The nanobody in this exercise covers a largely helical face of PqqD, a peptide chaperone of pyrroloquinoline quinone biosynthesis, here from an unclassified Rhodospirillales bacterium. That face combines a hydrophobic patch, acidic side chains and a loop with exposed backbone. Nothing was tested at the bench: all structures and binding effects are a model's predictions.

Target sequence: MNPALSEDGILVLPPWVRLRFDPVRGRHVLLAPERVLFPCPTAVAILERLGEGRRFGDLVETLAAEFDAPREVIARDVRAMMEDLLAQDFLTLRPSETVDG

Starting nanobody: QVQLQESGGGLVQAGGSLRLSCAASGNLSSSNPRGWYRQAPGKERELVASISFFSITNYADSVKGRFTISRDNAKNTVYLQMNSLKPEDTAVYYCAAPKGVAGDLVSEDEEDYAYWGQGTQVTVSS

This is the structural model for those sequences.
Amino acid sequence: MNPALSEDGILVLPPWVRLRFDPVRGRHVLLAPERVLFPCPTAVAILERLGEGRRFGDLVETLAAEFDAPREVIARDVRAMMEDLLAQDFLTLRPSETVDG
Amino acid sequence: QVQLQESGGGLVQAGGSLRLSCAASGNLSSSNPRGWYRQAPGKERELVASISFFSITNYADSVKGRFTISRDNAKNTVYLQMNSLKPEDTAVYYCAAPKGVAGDLVSEDEEDYAYWGQGTQVTVSS
């Protein structure tokens, strides 16, 4: 039972994961208790738009406008990234308050 | 197990063209960044071209306007179209992808953070 990320899924960094700029390395790091990742600049831009939680569909619309790219290209790439982060526990889904609406 | 397999290298006359392919197998998303590197005899490996999320591309100055990176997500394959080849382009060309989620190929200080192909030889005769 592993449902796909829906348009209404709310994505948020869990409290144990931080996106930080590392001035010694001059790059961003995505920190978790037992892991560290070095995201590329585009991945950093995507993660910075999550705030305290962002609906997947809204994130895609924002990025499509920002990168002047077709929504389907944005959605495909963001979905792949988000699902990979979810599987590795760098990201969580928060339940939607209005499942039907 | 992720594997990257290059193909399309060979011998070509100066001014000619080649198209390199890099097919990925295993659990590597077709959306993850990919890069082409090259290493000429006696020289350090250098990044030639990369493609990232939203198909954002970057090129080394020495190849801008001559090389084009592209990808086919359905085949999980990245291509390097090399036009107007020069003898200075002679090298082994390697495909690479970051191991970490959304990883940064440009800041590749540690080889343990990337998958690498075995390389394909490109030889440009004058």

Numbering runs sequentially along each chain, without an antibody scheme. Mutations are always in the binder, and each variant is compared with the baseline, the best design so far.

At the start, the binder's CDR2 sets F53 against target C40, T42, D77 and M81, and F54 against target T42, I46, F67, I74, D77 and V78. Binder S31, R71 and the F54 backbone make polar contacts with target D77. In CDR3, A102 and D104 form backbone hydrogen bonds with target C40 and F38, respectively.

## Variant 1

Q: What does L28I do in CDR1?

A: Computed binding goes up, and this variant becomes the baseline. Neither leucine nor isoleucine makes lasting contact with the target, so the interface does not explain the gain.

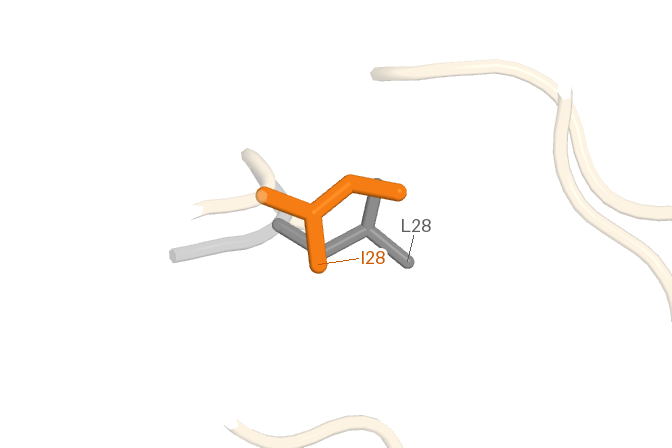
L28I, with the old side chain gray and the new one orange; target residues, blue in these close-ups, are too distant to appear. The close-ups each come from a single predicted structure, whose polar contacts are dashed; some don't hold up in repeat predictions, and the text doesn't count them.

## Variant 2

Q: How does G103V fare in CDR3?

A: Predicted affinity falls sharply. Glycine grazes target F38, P39 and C40; valine adds no firm contact, and binder V101 loses target L85. A branched residue may strain the loop as it stands.

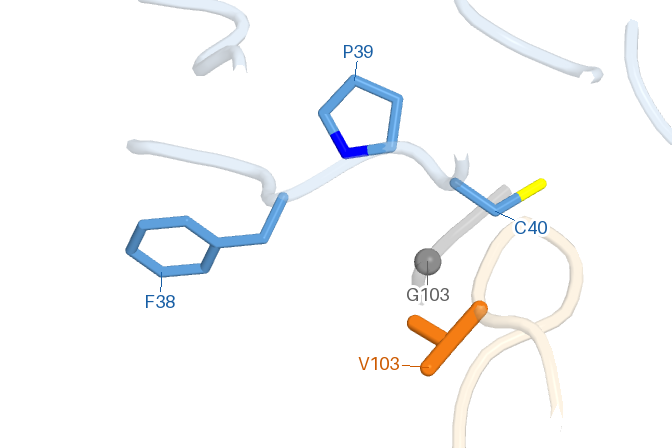
G103V beside target F38, P39 and C40.

## Variant 3

Q: What follows from the aromatic substitutions N32Y+A102F+D104W?

A: This is a much poorer predicted binder, with no reliable placement on the target. In the baseline, A102 nestles against target M81, and D104 forms a salt bridge with target R27. Large rings may crowd this area, though no single mutation can be blamed.

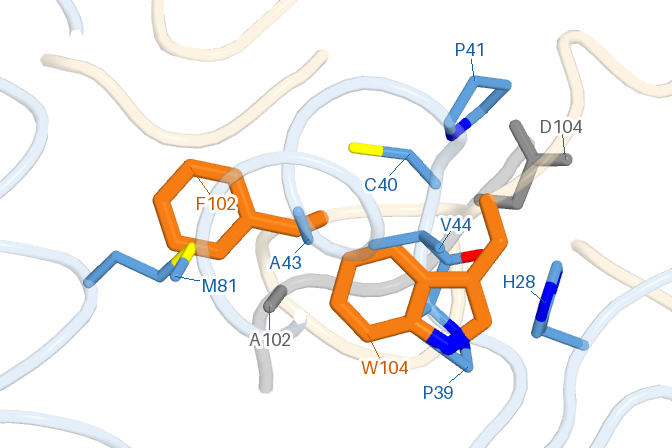
D104W and A102F, laid onto the earlier pose, near target P39, C40 and M81.

## Variant 4

Q: What happens with S29R in CDR1?

A: Computed binding drops steeply. Serine only skims target A80 and D84, whereas arginine forms a salt bridge with target E83. However, binder R71 loses its salt bridge to target D77, S31 its packing there, and I56 its contact with target F67. The new pairing may pull the binder away from more valuable contacts.

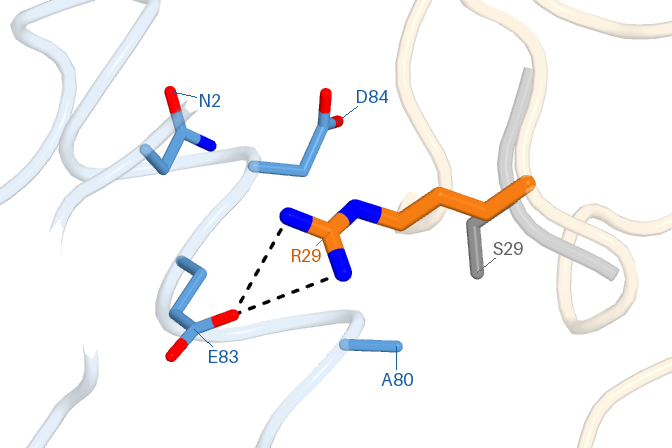
S29R near target A80, E83 and D84.

## Variant 5

Q: What is the effect of S55Y+L105F+Y113F?

A: The set is predicted to be harmless but no help, so the baseline stays. Y55 only brushes target R76, F105 gains a backbone hydrogen bond to target R27, and F113 adds target V36 to its contact with F38. Binder V101 trades target L85 for A80 and M81. The extra contacts bring no net benefit.

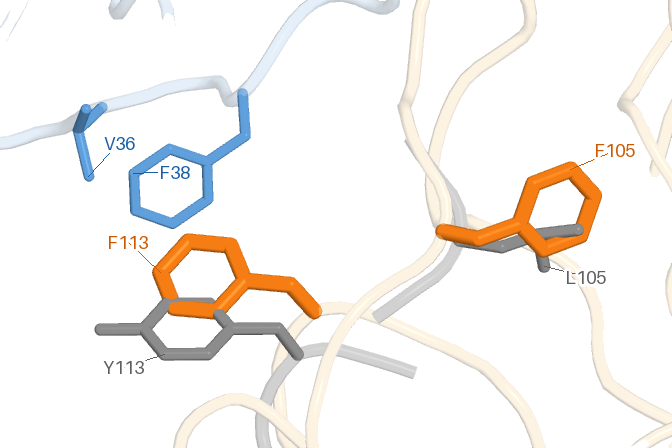
Y113F and L105F with target V36 and F38.

## Variant 6

Q: How does S55D affect CDR2?

A: Predicted affinity is about unchanged, and the mutation is not kept. Serine lies loosely beside target D77. Aspartate forms a salt bridge with target R76 but also sits near the negative D77, so attraction and repulsion plausibly cancel.

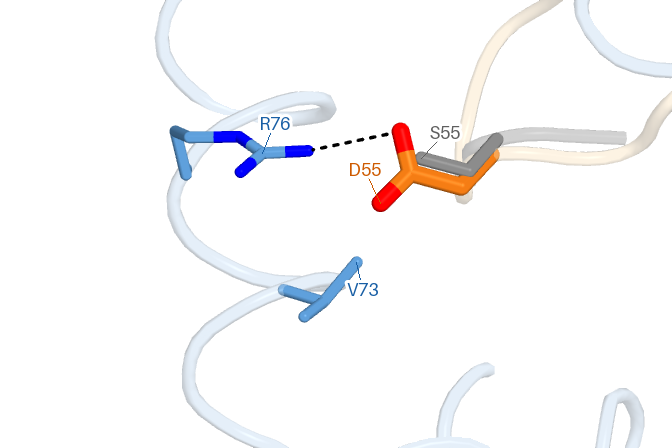
S55D near target V73 and R76.

## Variant 7

Q: What comes of F53R+V101Q+D104L?

A: The combination is predicted to impair binding severely, and its position on the target is uncertain. Polar side chains replace F53, by target M81, and V101, by target L85, while leucine cannot keep the salt bridge to target R27. Any of these could contribute.

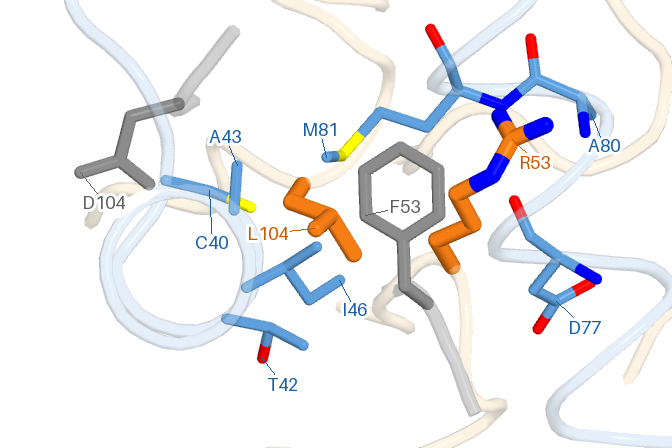
D104L and F53R, laid onto the earlier pose, near target C40, T42, D77 and M81.

## Variant 8

Q: And S31N+F53V+D104S?

A: Computed binding goes far down, with no trustworthy complex to inspect. The mutations touch S31's hydrogen bond to target D77, F53's broad packing and D104's charge pairing with target R27; their effects cannot be separated.

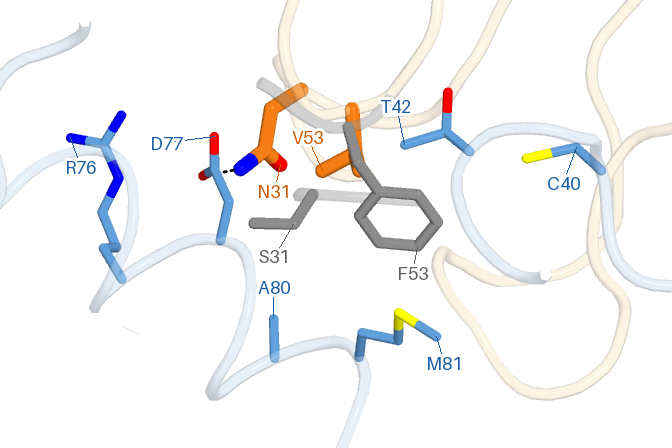
F53V and S31N near target T42, R76, D77 and M81.

## Variant 9

Q: What does F53L+V101P+G103V do?

A: It is a better predicted binder, and all three mutations enter the baseline. L53 rests on target T42, A43 and D77, giving up phenylalanine's contacts with C40 and M81. P101 lies against target A80, M81 and D84, where valine met D84, L85 and Q88. V103 now reaches target L37, and binder D104 gains target P39.

G103V alone was predicted to be very harmful, so context matters. Proline may reshape CDR3 to accommodate the valine, but no variant isolates that effect.

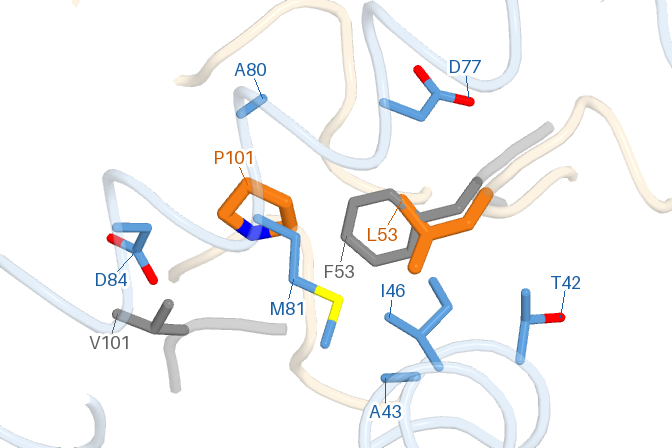
F53L and V101P against target T42, A43, D77, A80, M81 and D84.

## Variant 10

Q: How does L53E+I56L+A102G turn out?

A: Predicted affinity plunges, and the model cannot place the binder with confidence. Glutamate would bring negative charge beside target D77, and glycine removes the methyl group that meets target M81. Reshaping I56, which touches target T42 and F67, may also matter.

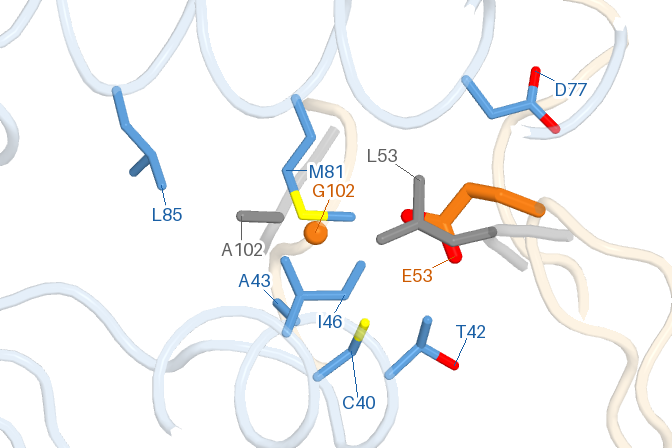
A102G and L53E near target C40, T42, D77 and M81.

## Variant 11

Q: What about L53V+V103T+D104E?

A: Together they are predicted to be very harmful. V53 trades target A43 for M81, T103 only grazes target L37, and E104 keeps the backbone bond to target F38 but loses P39. Binder F54 also exchanges target I46 for M81. Looser hydrophobic packing in both loops is a plausible cause.

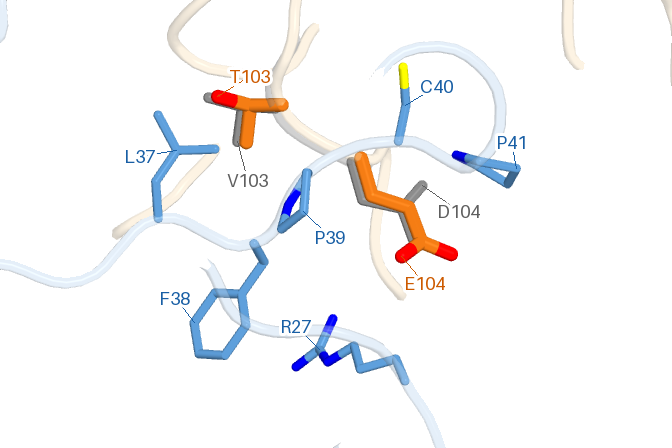
D104E and V103T near target R27, L37, F38, P39 and C40.

## Variant 12

Q: What does A102K do on its own?

A: Computed binding falls heavily, and no dependable pose emerges. Alanine fits against target M81 while its backbone bonds to target C40. Lysine is probably too long and too charged for this close, nonpolar spot.

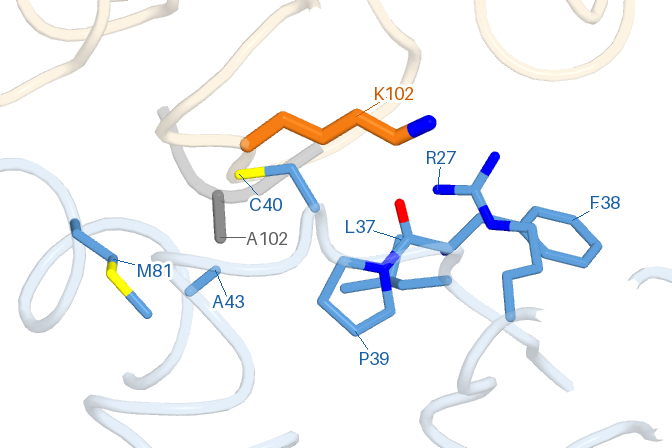
A102K among target L37, F38, C40, A43 and M81.

## Variant 13

Q: What is the result of L53V+D104T+Y113H?

A: The variant is a far poorer predicted binder, with unresolved docking. It shortens L53 and alters both D104 and Y113, which contact target F38 through backbone and packing, respectively. The blame cannot be divided.

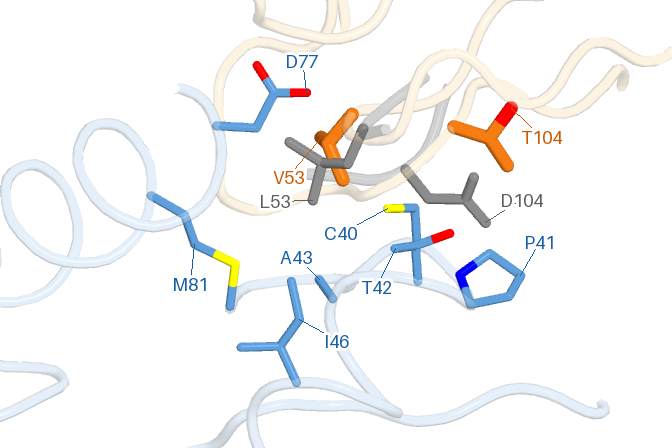
D104T and L53V, laid onto the earlier pose, near target C40, T42, A43 and D77.

## Variant 14

Q: How does S29N+L53M+S55D compare?

A: Predicted affinity falls a long way. M53 keeps leucine's partners and adds target I46 and M81, N29 stays marginal beside target A80, and D55 finds no stable partner. Binder F54 loses target L63. These contacts do not readily explain so large a drop.

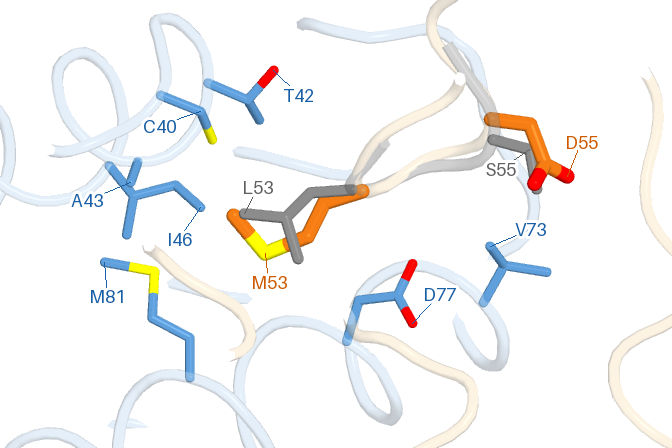
L53M and S55D near target T42, I46, V73, D77 and M81.

## Variant 15

Q: What does L53V do by itself?

A: It is predicted to impair binding, though less than the combinations containing it. Valine gains target M81 but loses A43. Binder F54 slips off target I46 and L63, and D104 off target P39, suggesting that position 53 helps seat other residues.

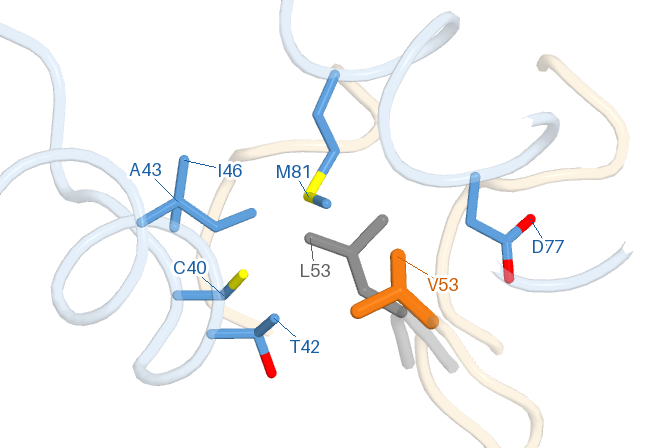
L53V near target T42, A43, D77 and M81.

## Variant 16

Q: What happens with S55T+G100A+A102P?

A: Computed binding goes down sharply, leaving no credible pose. S55 and G100 have only glancing contacts, the latter with target D84. Proline lacks an amide hydrogen and restricts the backbone, so it could disrupt position 102's bond to target C40, though it is not tested alone.

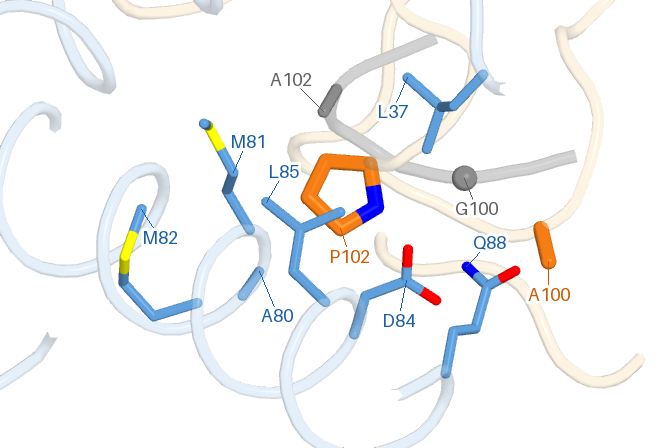
A102P and G100A, laid onto the earlier pose, near target L37, M81, D84 and L85.

## Variant 17

Q: Where does L53F+F54S+P101L lead?

A: To a much poorer predicted binder that the model cannot dock reliably. Serine removes the F54 ring from the hydrophobic pocket around target I46, F67, I74 and V78. That is a likely cause, but the changes at 53 and 101 may contribute.

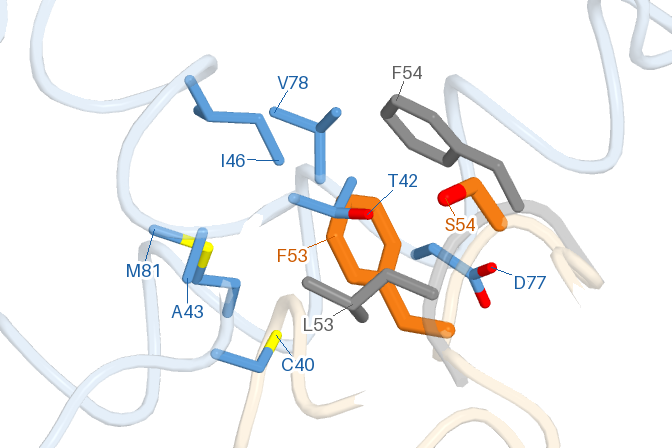
F54S and L53F, laid onto the earlier pose, near target T42, I46, D77 and V78.

## Variant 18

Q: What is the effect of S52G+S55G+D104P?

A: Predicted affinity rises, and all three mutations join the baseline. The glycines, like the serines before them, hardly meet the target. P104 keeps contact with target C40 but gives up P39 and the backbone bond to F38. Binder F54 loses target L63, and Y113 loses target F38.

The contacts do not explain the gain. Glycines might ease the CDR2 turn, and proline might stiffen CDR3.

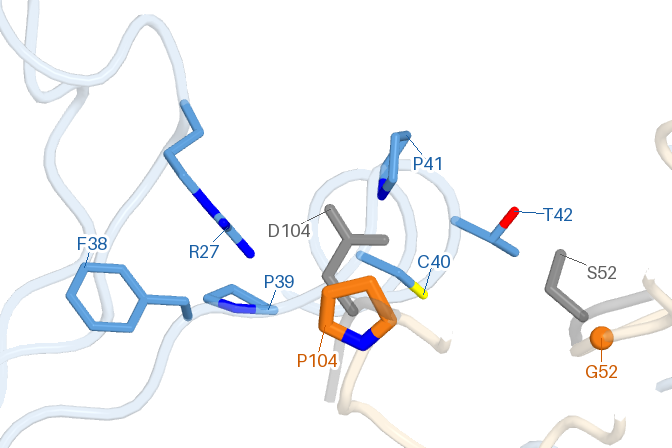
D104P and S52G near target F38, P39, C40 and T42.

## Variant 19

Q: How does S30G+L53T+F54L fare?

A: It is predicted to impair binding greatly, and no convincing complex forms. S30 only skims target R76, but L53 and F54 are central to the packing. Smaller side chains may underfill that surface, although none of the three mutations is isolated.

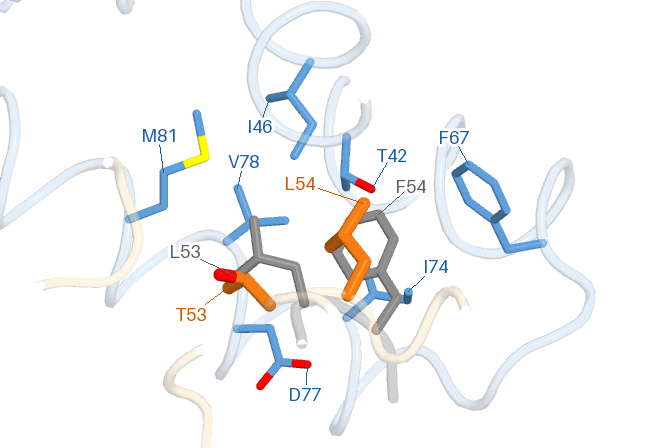
F54L and L53T near target T42, I46, F67, I74, D77 and V78.

## The resulting design

Variant 18 is the best overall, a far better predicted binder than the start, with a confidently modelled interface. It carries L28I+S52G+F53L+S55G+V101P+G103V+D104P.

Final sequence: QVQLQESGGGLVQAGGSLRLSCAASGNISSSNPRGWYRQAPGKERELVASIGLFGITNYADSVKGRFTISRDNAKNTVYLQMNSLKPEDTAVYYCAAPKGPAVPLVSEDEEDYAYWGQGTQVTVSS

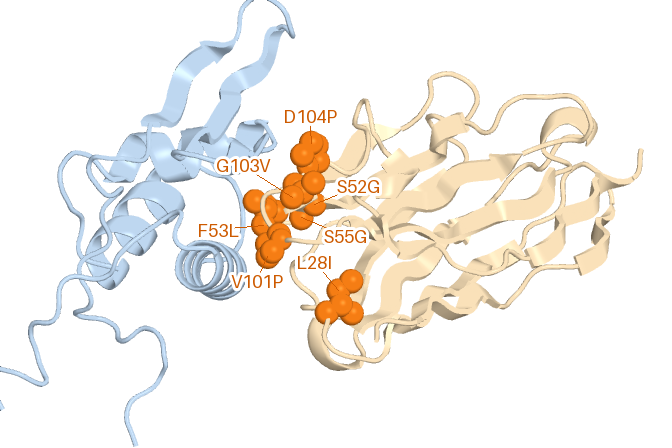
The final complex, with the target pale blue, the binder pale orange and side chains that differ from the start as orange spheres.

## What this target wants

The predictions favor a hydrophobic CDR2 anchor: phenylalanine at binder 54 in the pocket of target I46, F67, I74 and V78, leucine rather than valine at 53 against target T42 and A43, and I56 against target F67. Around it, binder S31, R71 and the F54 backbone hold target D77, while N73 hydrogen-bonds to target R76.

In CDR3, they favor compact nonpolar residues: P101 against target A80, M81 and D84, and A102 against M81 with its backbone bonded to target C40. V103, P104 and the glycines at 52 and 55 are supported only in combination.

The predictions argue against a long, charged residue at 102 and, less conclusively, against shrinking 54 or putting polar groups at 53. Added salt bridges at the rim bring no computed gain when they sit beside a like charge or come at the expense of the contacts with target D77.